Q: The target is a TraD/TraG TraM recognition site domain-containing protein from Corynebacterium.

Target sequence: MEQRVLGELYVQAFNNRGRMAYINLDVDSDEQRRVQRLNERTADVVVGCTGELLQQMNPARAKELSEKYVAAKESGDVDPNSGEWRDRVYKEMVKSLPGSMMATDPSNATGCEQYSGPELPQNIVPIYRKPILNRNDRQVLNNVDGLLTTSDLSELSAEAEKQSSVSAVVIPFIEKNDL

Starting minibinder: MSRRRERIEEELLEIFLKAAEERWTYDELFKEVEKLEKKYPGVEFDINEFRIVFGPNGPRRAKEVTRERLRRRLRRR

Co-folded model of the target and the binder:
């Protein structure tokens, strides 16, 4: 349900700003192919989590950052709600992308709870090929990323299940927040 | 088992191609996906791997890549 809510949020935000966007789903997921789908042009935007993407593209660097992150947490040097480690992991993830690709801003919302790699911040982030998005398109994505919290996503997902409709939950949220 | 999954994947990609070409609403898209789940008992689509596309070229290319993967699997087996 969470992934349907995310897809609906981003696609509705594009459509509200005049960019015609659609969702594709997979029968058999392969998260290791997210970046490859952009290369193959079977996707124009994909959405992952910062730590998971870093682990997929540069596992050695992901391990190094995870060790520092865990050590800093254990010594009390990290506020779990601060943006410092989100931004560090995001920056390293972006450095690991192919040169033709870019990310928008990382969301405050976290996801990818099924991630099993070294412990890292898992902020939701869209990835795209540089030519596909113009300045307004990037602003649409950044507005969603900046607004959405983990609590919002959890509440939207629960209500979407209760109502058996993703659109009935997401559209009011988009209107309320001017996305 | 793999042939059933491949047929289901092709049907899903046909749904997405139609949705893009005919400019379906998201409720129309999800309704057709749910019909496909009911048509094939025990099928659950993995919604953790969604992607965003701008127009029908994405769904067409995805269908071609799926067919290429199938041909490679058959050659390797």

A: All structures and outcomes here are computed predictions, with no experimental confirmation.

Q: Is the binder with Gly58Phe and Arg69Ile predicted to outperform the starting design?

A: Yes, it outperforms in the prediction and becomes the baseline. The start has no reliable docking position, whereas now Phe58, in a loop, rests on target Met20 and Tyr22, and Ile69, in the third helix, meets target Val27. Added hydrophobic contact probably helps, though neither swap can be credited alone.

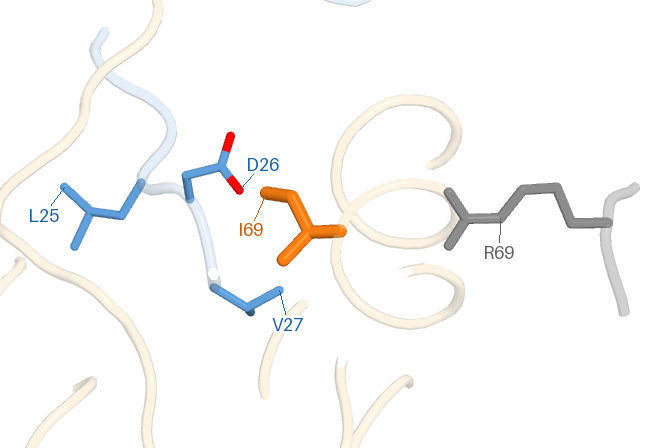
Arg69Ile near target Leu25, Asp26 and Val27, with the old binder laid onto the new pose, the old side chain gray, the new one orange and target residues blue. The close-ups each come from a single predicted structure, whose polar contacts are dashed; only those that persist from model to model count as bonds in the text.

Q: How do Phe50Pro and Arg51Asp change predicted binding?

A: They leave it about as is, so the baseline stays. In the binder's strand, Pro50 keeps target Gln3 but trades Leu6, Gly7 and Val47 for Arg4 and Ile23. Arg51 pairs with target Asp26 while lying near positive Arg37; Asp51 reverses that arrangement, which may be an even exchange.

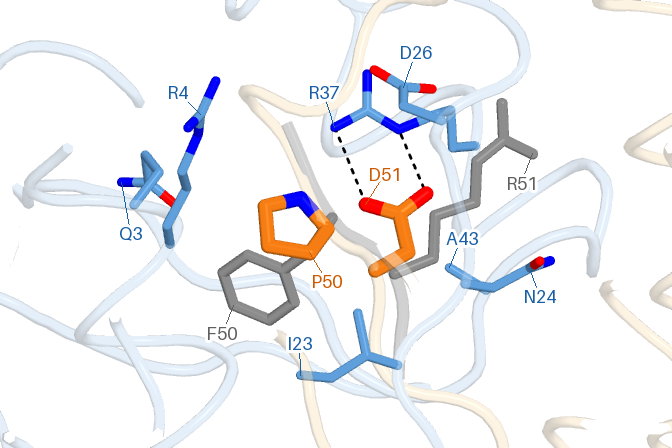
Arg51Asp and Phe50Pro with target Gln3, Arg4, Ile23, Asp26 and Arg37.

Q: Can Leu29Val, Glu49Asp and Arg51Glu together beat the baseline's modelled binding?

A: No, they fall far short, and the binder no longer docks convincingly. The swaps shorten Leu29, which touches target Leu25, and Glu49, which forms salt bridges with target Arg34 and Arg37. They also reverse the charge facing target Asp26. Any of these could contribute.

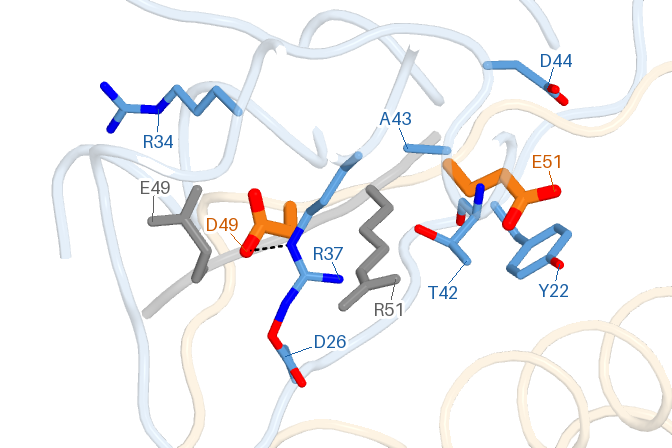
Arg51Glu and Glu49Asp with target Asp26, Arg34 and Arg37.

Q: Is the Arg51Asn, Thr66Leu variant expected to outperform the baseline?

A: No, it is expected to underperform, and its placement is uncertain. Binder Thr66 only grazes target Asn24, while Arg51 has a salt bridge to target Asp26 and a hydrogen bond to Thr42. Losing arginine's reach is a plausible cause, but this trial does not isolate it.

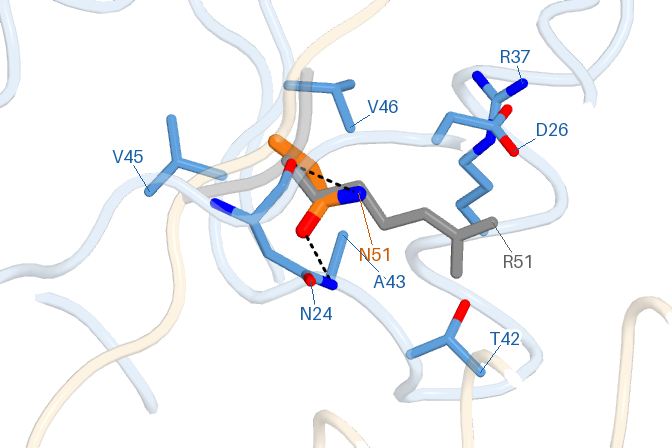
Arg51Asn with target Asn24, Asp26, Arg37 and Thr42.

Q: What do Asp46Glu, Arg51His and Val65Lys do to computed binding?

A: They erode it severely, leaving no dependable pose. Besides replacing Arg51, they lengthen Asp46, which hydrogen-bonds to target Ser29, and put a charge where Val65 lies against target Thr42. Their effects cannot be separated.

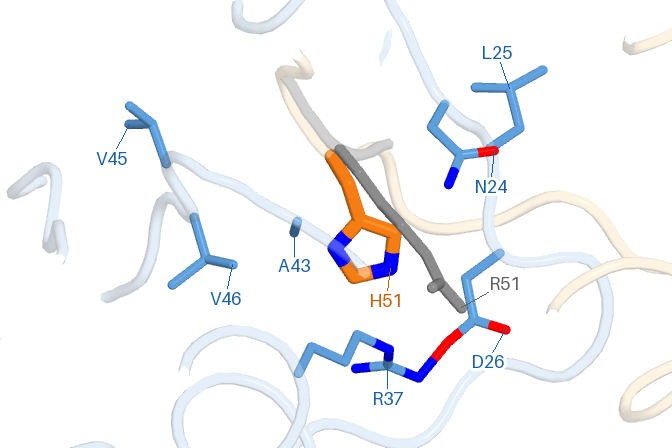
Arg51His with target Asn24, Asp26 and Arg37.

Q: Can Val65Ile alone out-bind the baseline in the prediction?

A: Yes, it can, and it is carried forward. Ile65, in the third helix, keeps target Thr42 and also reaches Asn24, suggesting that the extra carbon fills a small gap. Elsewhere, binder Arg51 settles against target Asn24, while binder Glu49 loses its salt bridge to target Arg37.

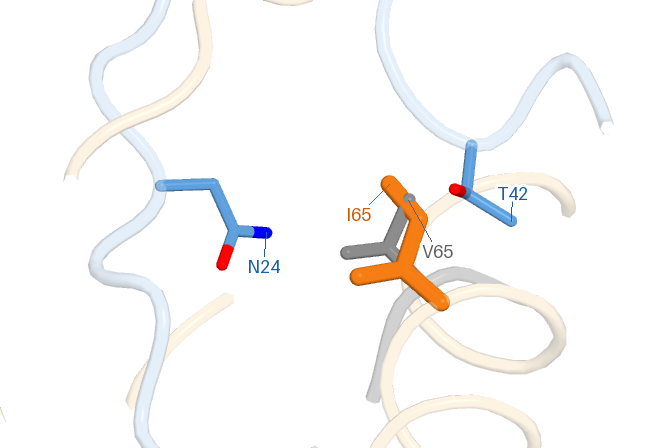
Val65Ile with target Asn24 and Thr42.

Q: Does the Glu49Ser, Phe54Val variant outperform this baseline at predicted binding?

A: No, it underperforms by a wide margin and has no well-defined docking position. Serine cannot keep Glu49's salt bridge to target Arg34, and valine is smaller than Phe54, which nestles among target Phe14, Ala21, Val45, Ile132 and Leu133. Those old contacts do not establish why the pair fares so poorly.

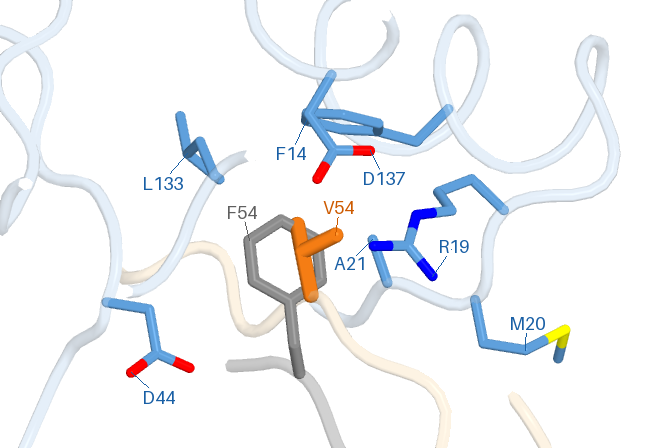
Phe54Val with target Phe14, Arg19, Ala21, Asp44 and Leu133.

Q: How does pairing Asn48Asp with Glu49Ser change modelled binding?

A: It boosts it, giving a new baseline. Asp48 gives up asparagine's hydrogen bond to target Arg4 but bonds to the backbone of target Asp28 and Ser29 and to the Ser29 side chain; carboxylates suit such loop edges. Ser49 loses the bridge to target Arg34, but bonds to Gln3 and removes a negative charge near target Glu31. Serine is evidently acceptable in this company.

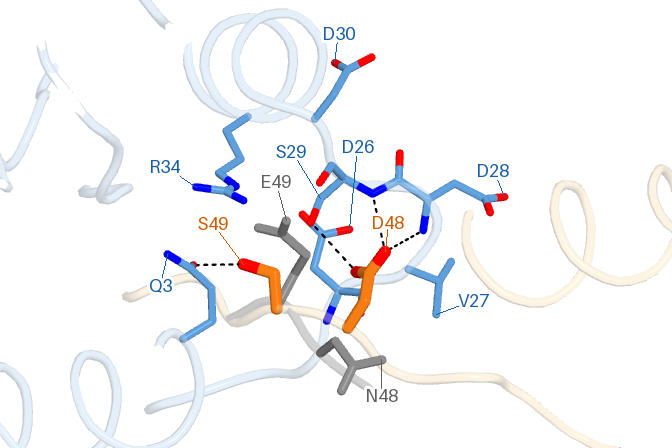
Glu49Ser and Asn48Asp with target Gln3, Asp26, Asp28, Ser29 and Arg34.

Q: Can Ser49Thr with Phe50Leu improve on the baseline's predicted binding?

A: No, it falls far short, with no trustworthy pose. Ser49 bonds to target Gln3, and Phe50 covers target Gln3, Leu6, Gly7, Ile23 and Val47. Reshaping both neighbours may upset the strand's fit, but the contacts do not say how.

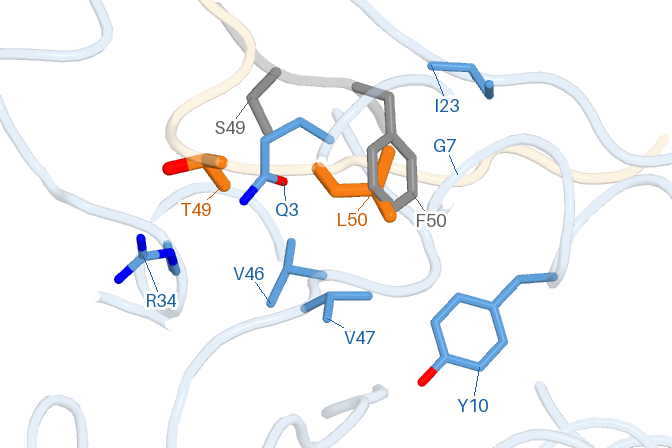
Phe50Leu and Ser49Thr with target Gln3, Gly7, Ile23 and Val47.

Q: Is the Asp48His, Ile65Val variant predicted to outperform the baseline?

A: No, it is predicted to do far worse. His48 still touches target Ser29 but loses aspartate's hydrogen bonds to that loop, and Val65 only brushes target Asn24 and Thr42. Both losses probably count.

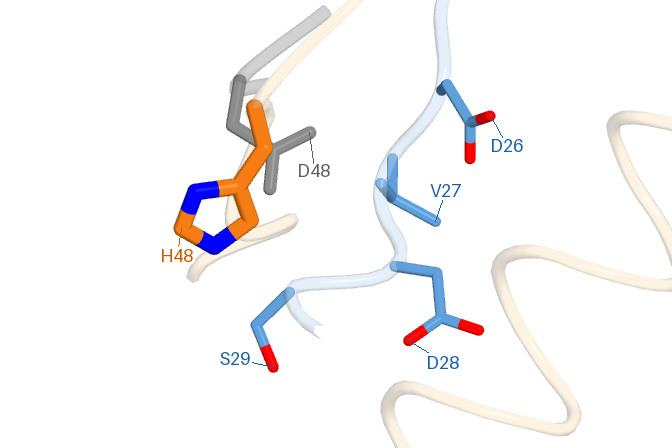
Asp48His with target Asp26, Val27, Asp28 and Ser29.

Q: Explain briefly how Arg51Asn alone changes computed binding.

A: It erodes it greatly. Asn51 keeps the backbone pairing with target Asn24 and hydrogen-bonds to Asn24 and Asp26. However, the salt bridge to target Asp26 disappears, as do the bonds to Thr42 and the Leu25 backbone. A short, neutral side chain apparently cannot span this site as arginine does.

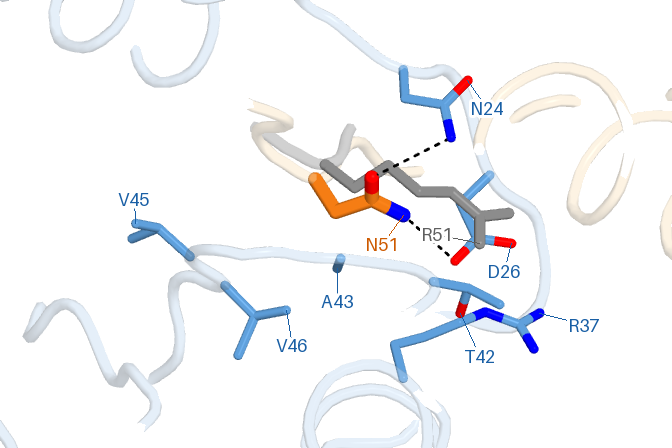
Arg51Asn with target Asn24, Asp26, Thr42 and Ala43.

Q: Can a variant with Phe16Leu, Tyr26Asp and Ile47Thr out-bind the baseline, as modelled?

A: No, it falls far short. Tyr26, in the binder's second helix, lies across target Arg4, Ile23 and Leu25. Aspartate there gains a salt bridge to target Arg4, but loses that packing and sits near negative Glu8. Leu16 lets go of target Asn24, and Thr47 scarcely reaches target Leu25. Thinner hydrophobic cover is a likely shared cause.

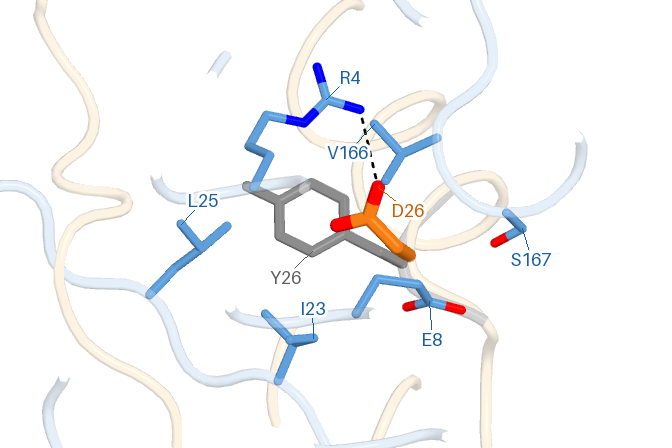
Tyr26Asp with target Arg4, Glu8, Ile23 and Leu25.

Q: Does Arg23Thr with Asp27Glu outperform the baseline in the prediction?

A: No, it underperforms heavily. Binder Asp27 forms a salt bridge with target Arg4 and hydrogen-bonds to Ser165, Val166 and Ser167 at the start of a target helix. The longer Glu27 keeps the serines but loses Arg4 and Val166, and Thr23 loses most of arginine's contact with target Met20. Either swap could be responsible.

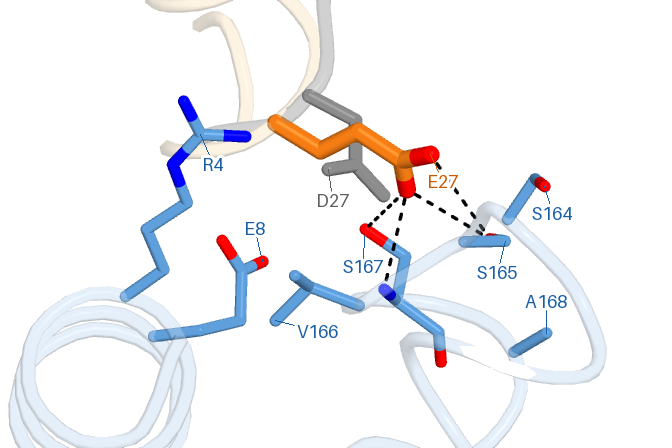
Asp27Glu with target Arg4, Glu8, Ser165, Val166 and Ser167.

Q: How do Asp27Glu, Phe54Trp and Ile65Leu affect expected binding?

A: They erode it sharply, and the binder cannot be placed reliably. Glu27 may fit poorly beside target Val166, tryptophan may crowd the pocket at target Phe14 and Leu133, and leucine changes the branching against target Asn24 and Thr42. The trial cannot distinguish these possibilities.

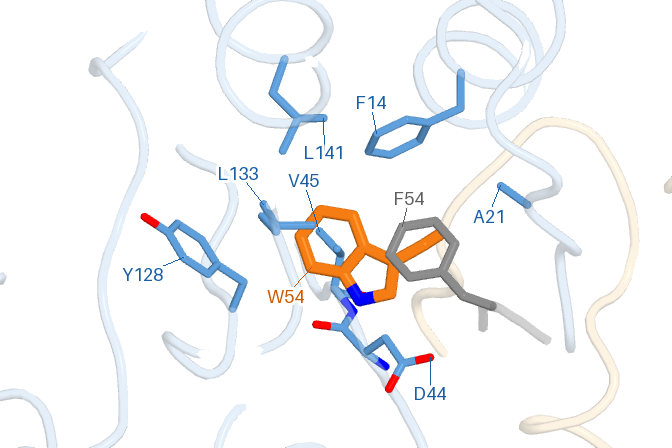
Phe54Trp near target Phe14, Ala21, Val45 and Leu133, with the variant laid onto the earlier design's pose.

Q: Can Phe50Val, Val53Leu and Phe54Val together beat the baseline's predicted binding?

A: Yes, by a large margin, and they form the new baseline. Leu53 keeps its backbone bond to target Tyr22 and adds packing against Tyr22 and Ala43. Val50 keeps target Ile23 and meets Arg4, giving up the ring's other contacts. Val54 retains target Phe14, Arg19, Asp44 and Leu133 but leaves Ala21, Val45 and Ile132.

Contacts alone do not explain so large a gain, though valine's preference for strands may help. Phe54Val also appeared in a far poorer variant, so its company seems to matter.

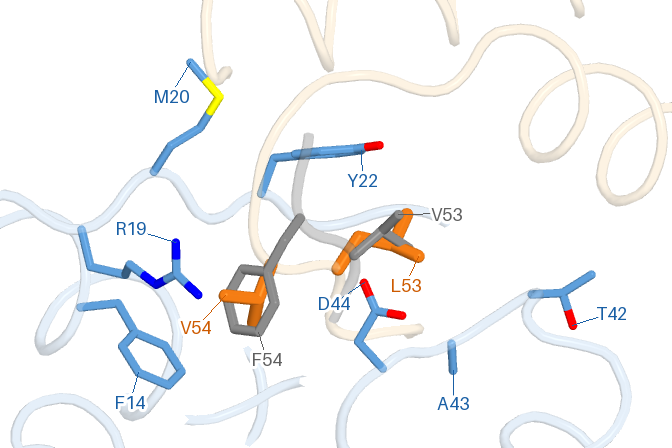
Phe54Val and Val53Leu with target Phe14, Arg19, Tyr22, Ala43 and Asp44.

Q: Is the Glu44Lys, Glu68Ile variant expected to outperform that baseline?

A: No, it is expected to do far worse. Binder position 44 has no lasting target contact either way. Ile68 touches target Thr42 but gives up glutamate's salt bridge to target Arg37. That loss may outweigh the relief of repulsion from target Asp26 and Glu40, although Lys44 could also contribute.

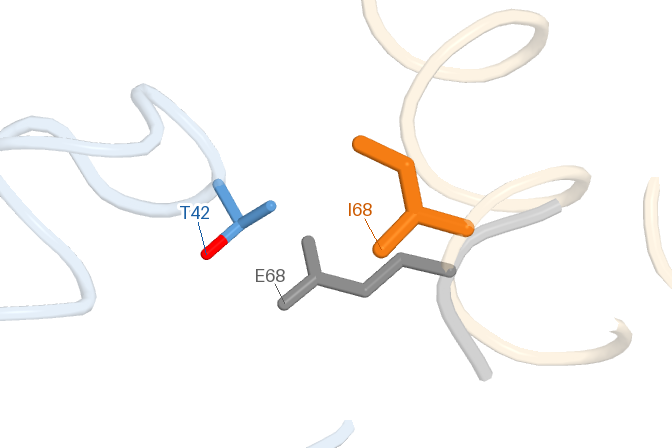
Glu68Ile near target Thr42, with the old binder laid onto the new pose.

Q: How does Glu44Lys with Asn57Asp change predicted binding?

A: It erodes it greatly, so the baseline stays. In the binder's loops, Lys44 just skims target Val27, and Asp57 loses asparagine's faint contact with target Tyr22. Such small changes do not explain the drop. Glu44Lys is shared with the previous trial, but neither trial isolates it.

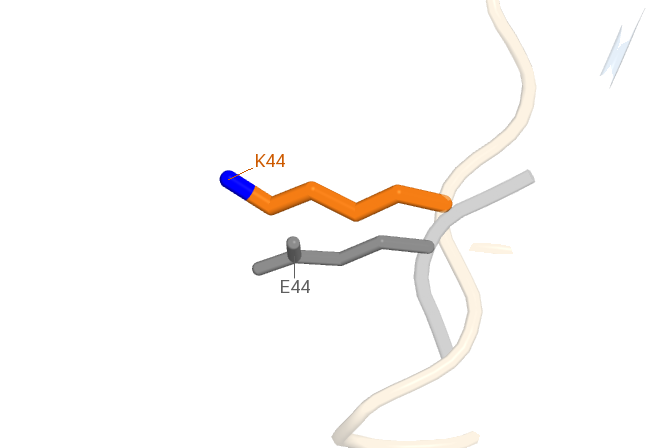
Glu44Lys, with the old binder laid onto the new pose and no target residue close enough to draw.

Q: Which design comes out best overall?

A: The one carrying Asn48Asp, Glu49Ser, Phe50Val, Val53Leu, Phe54Val, Gly58Phe, Val65Ile and Arg69Ile. It is predicted to bind far better than the start, with a confidently modelled interface.

Final sequence: MSRRRERIEEELLEIFLKAAEERWTYDELFKEVEKLEKKYPGVEFDIDSVRILVGPNFPRRAKEITREILRRRLRRR

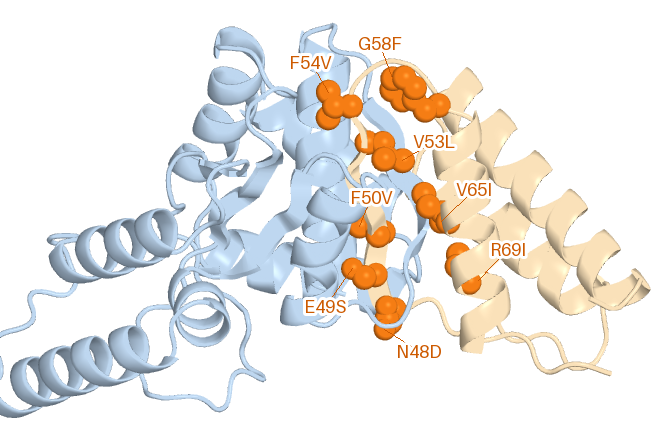
The whole final complex, with the target pale blue, the binder pale orange and side chains that differ from the start as orange spheres.

Q: What does this target want from a binder?

A: The predictions favor a strand at binder positions 48 to 54 whose backbone pairs with target Tyr22, Asn24 and Asp26. Along it, they favor Asp48 for the target's Asp28–Ser29 loop, a small polar Ser49, and a long Arg51 reaching target Asp26 and Thr42. Val50, Leu53 and Val54 do well as a hydrophobic set, beside the unchanged Ile52 on target Tyr10 and Val11.

Around the strand, they favor binder Phe16, Tyr26, Leu29 and Ile47 covering the target's Ile23–Leu25 patch, and a short acidic Asp27 at target Ser165–Ser167. In the third helix, hydrophobic Ile65 meets target Asn24 and Thr42, Ile69 meets target Val27, and acidic Glu68 pairs with target Arg37.

The clearest swap to avoid is Arg51Asn. Variants that make the hydrophobic cover polar, lengthen Asp27, replace Asp48 or Glu68, or introduce Lys44 are also predicted to bind far worse, though that evidence comes only from combined swaps.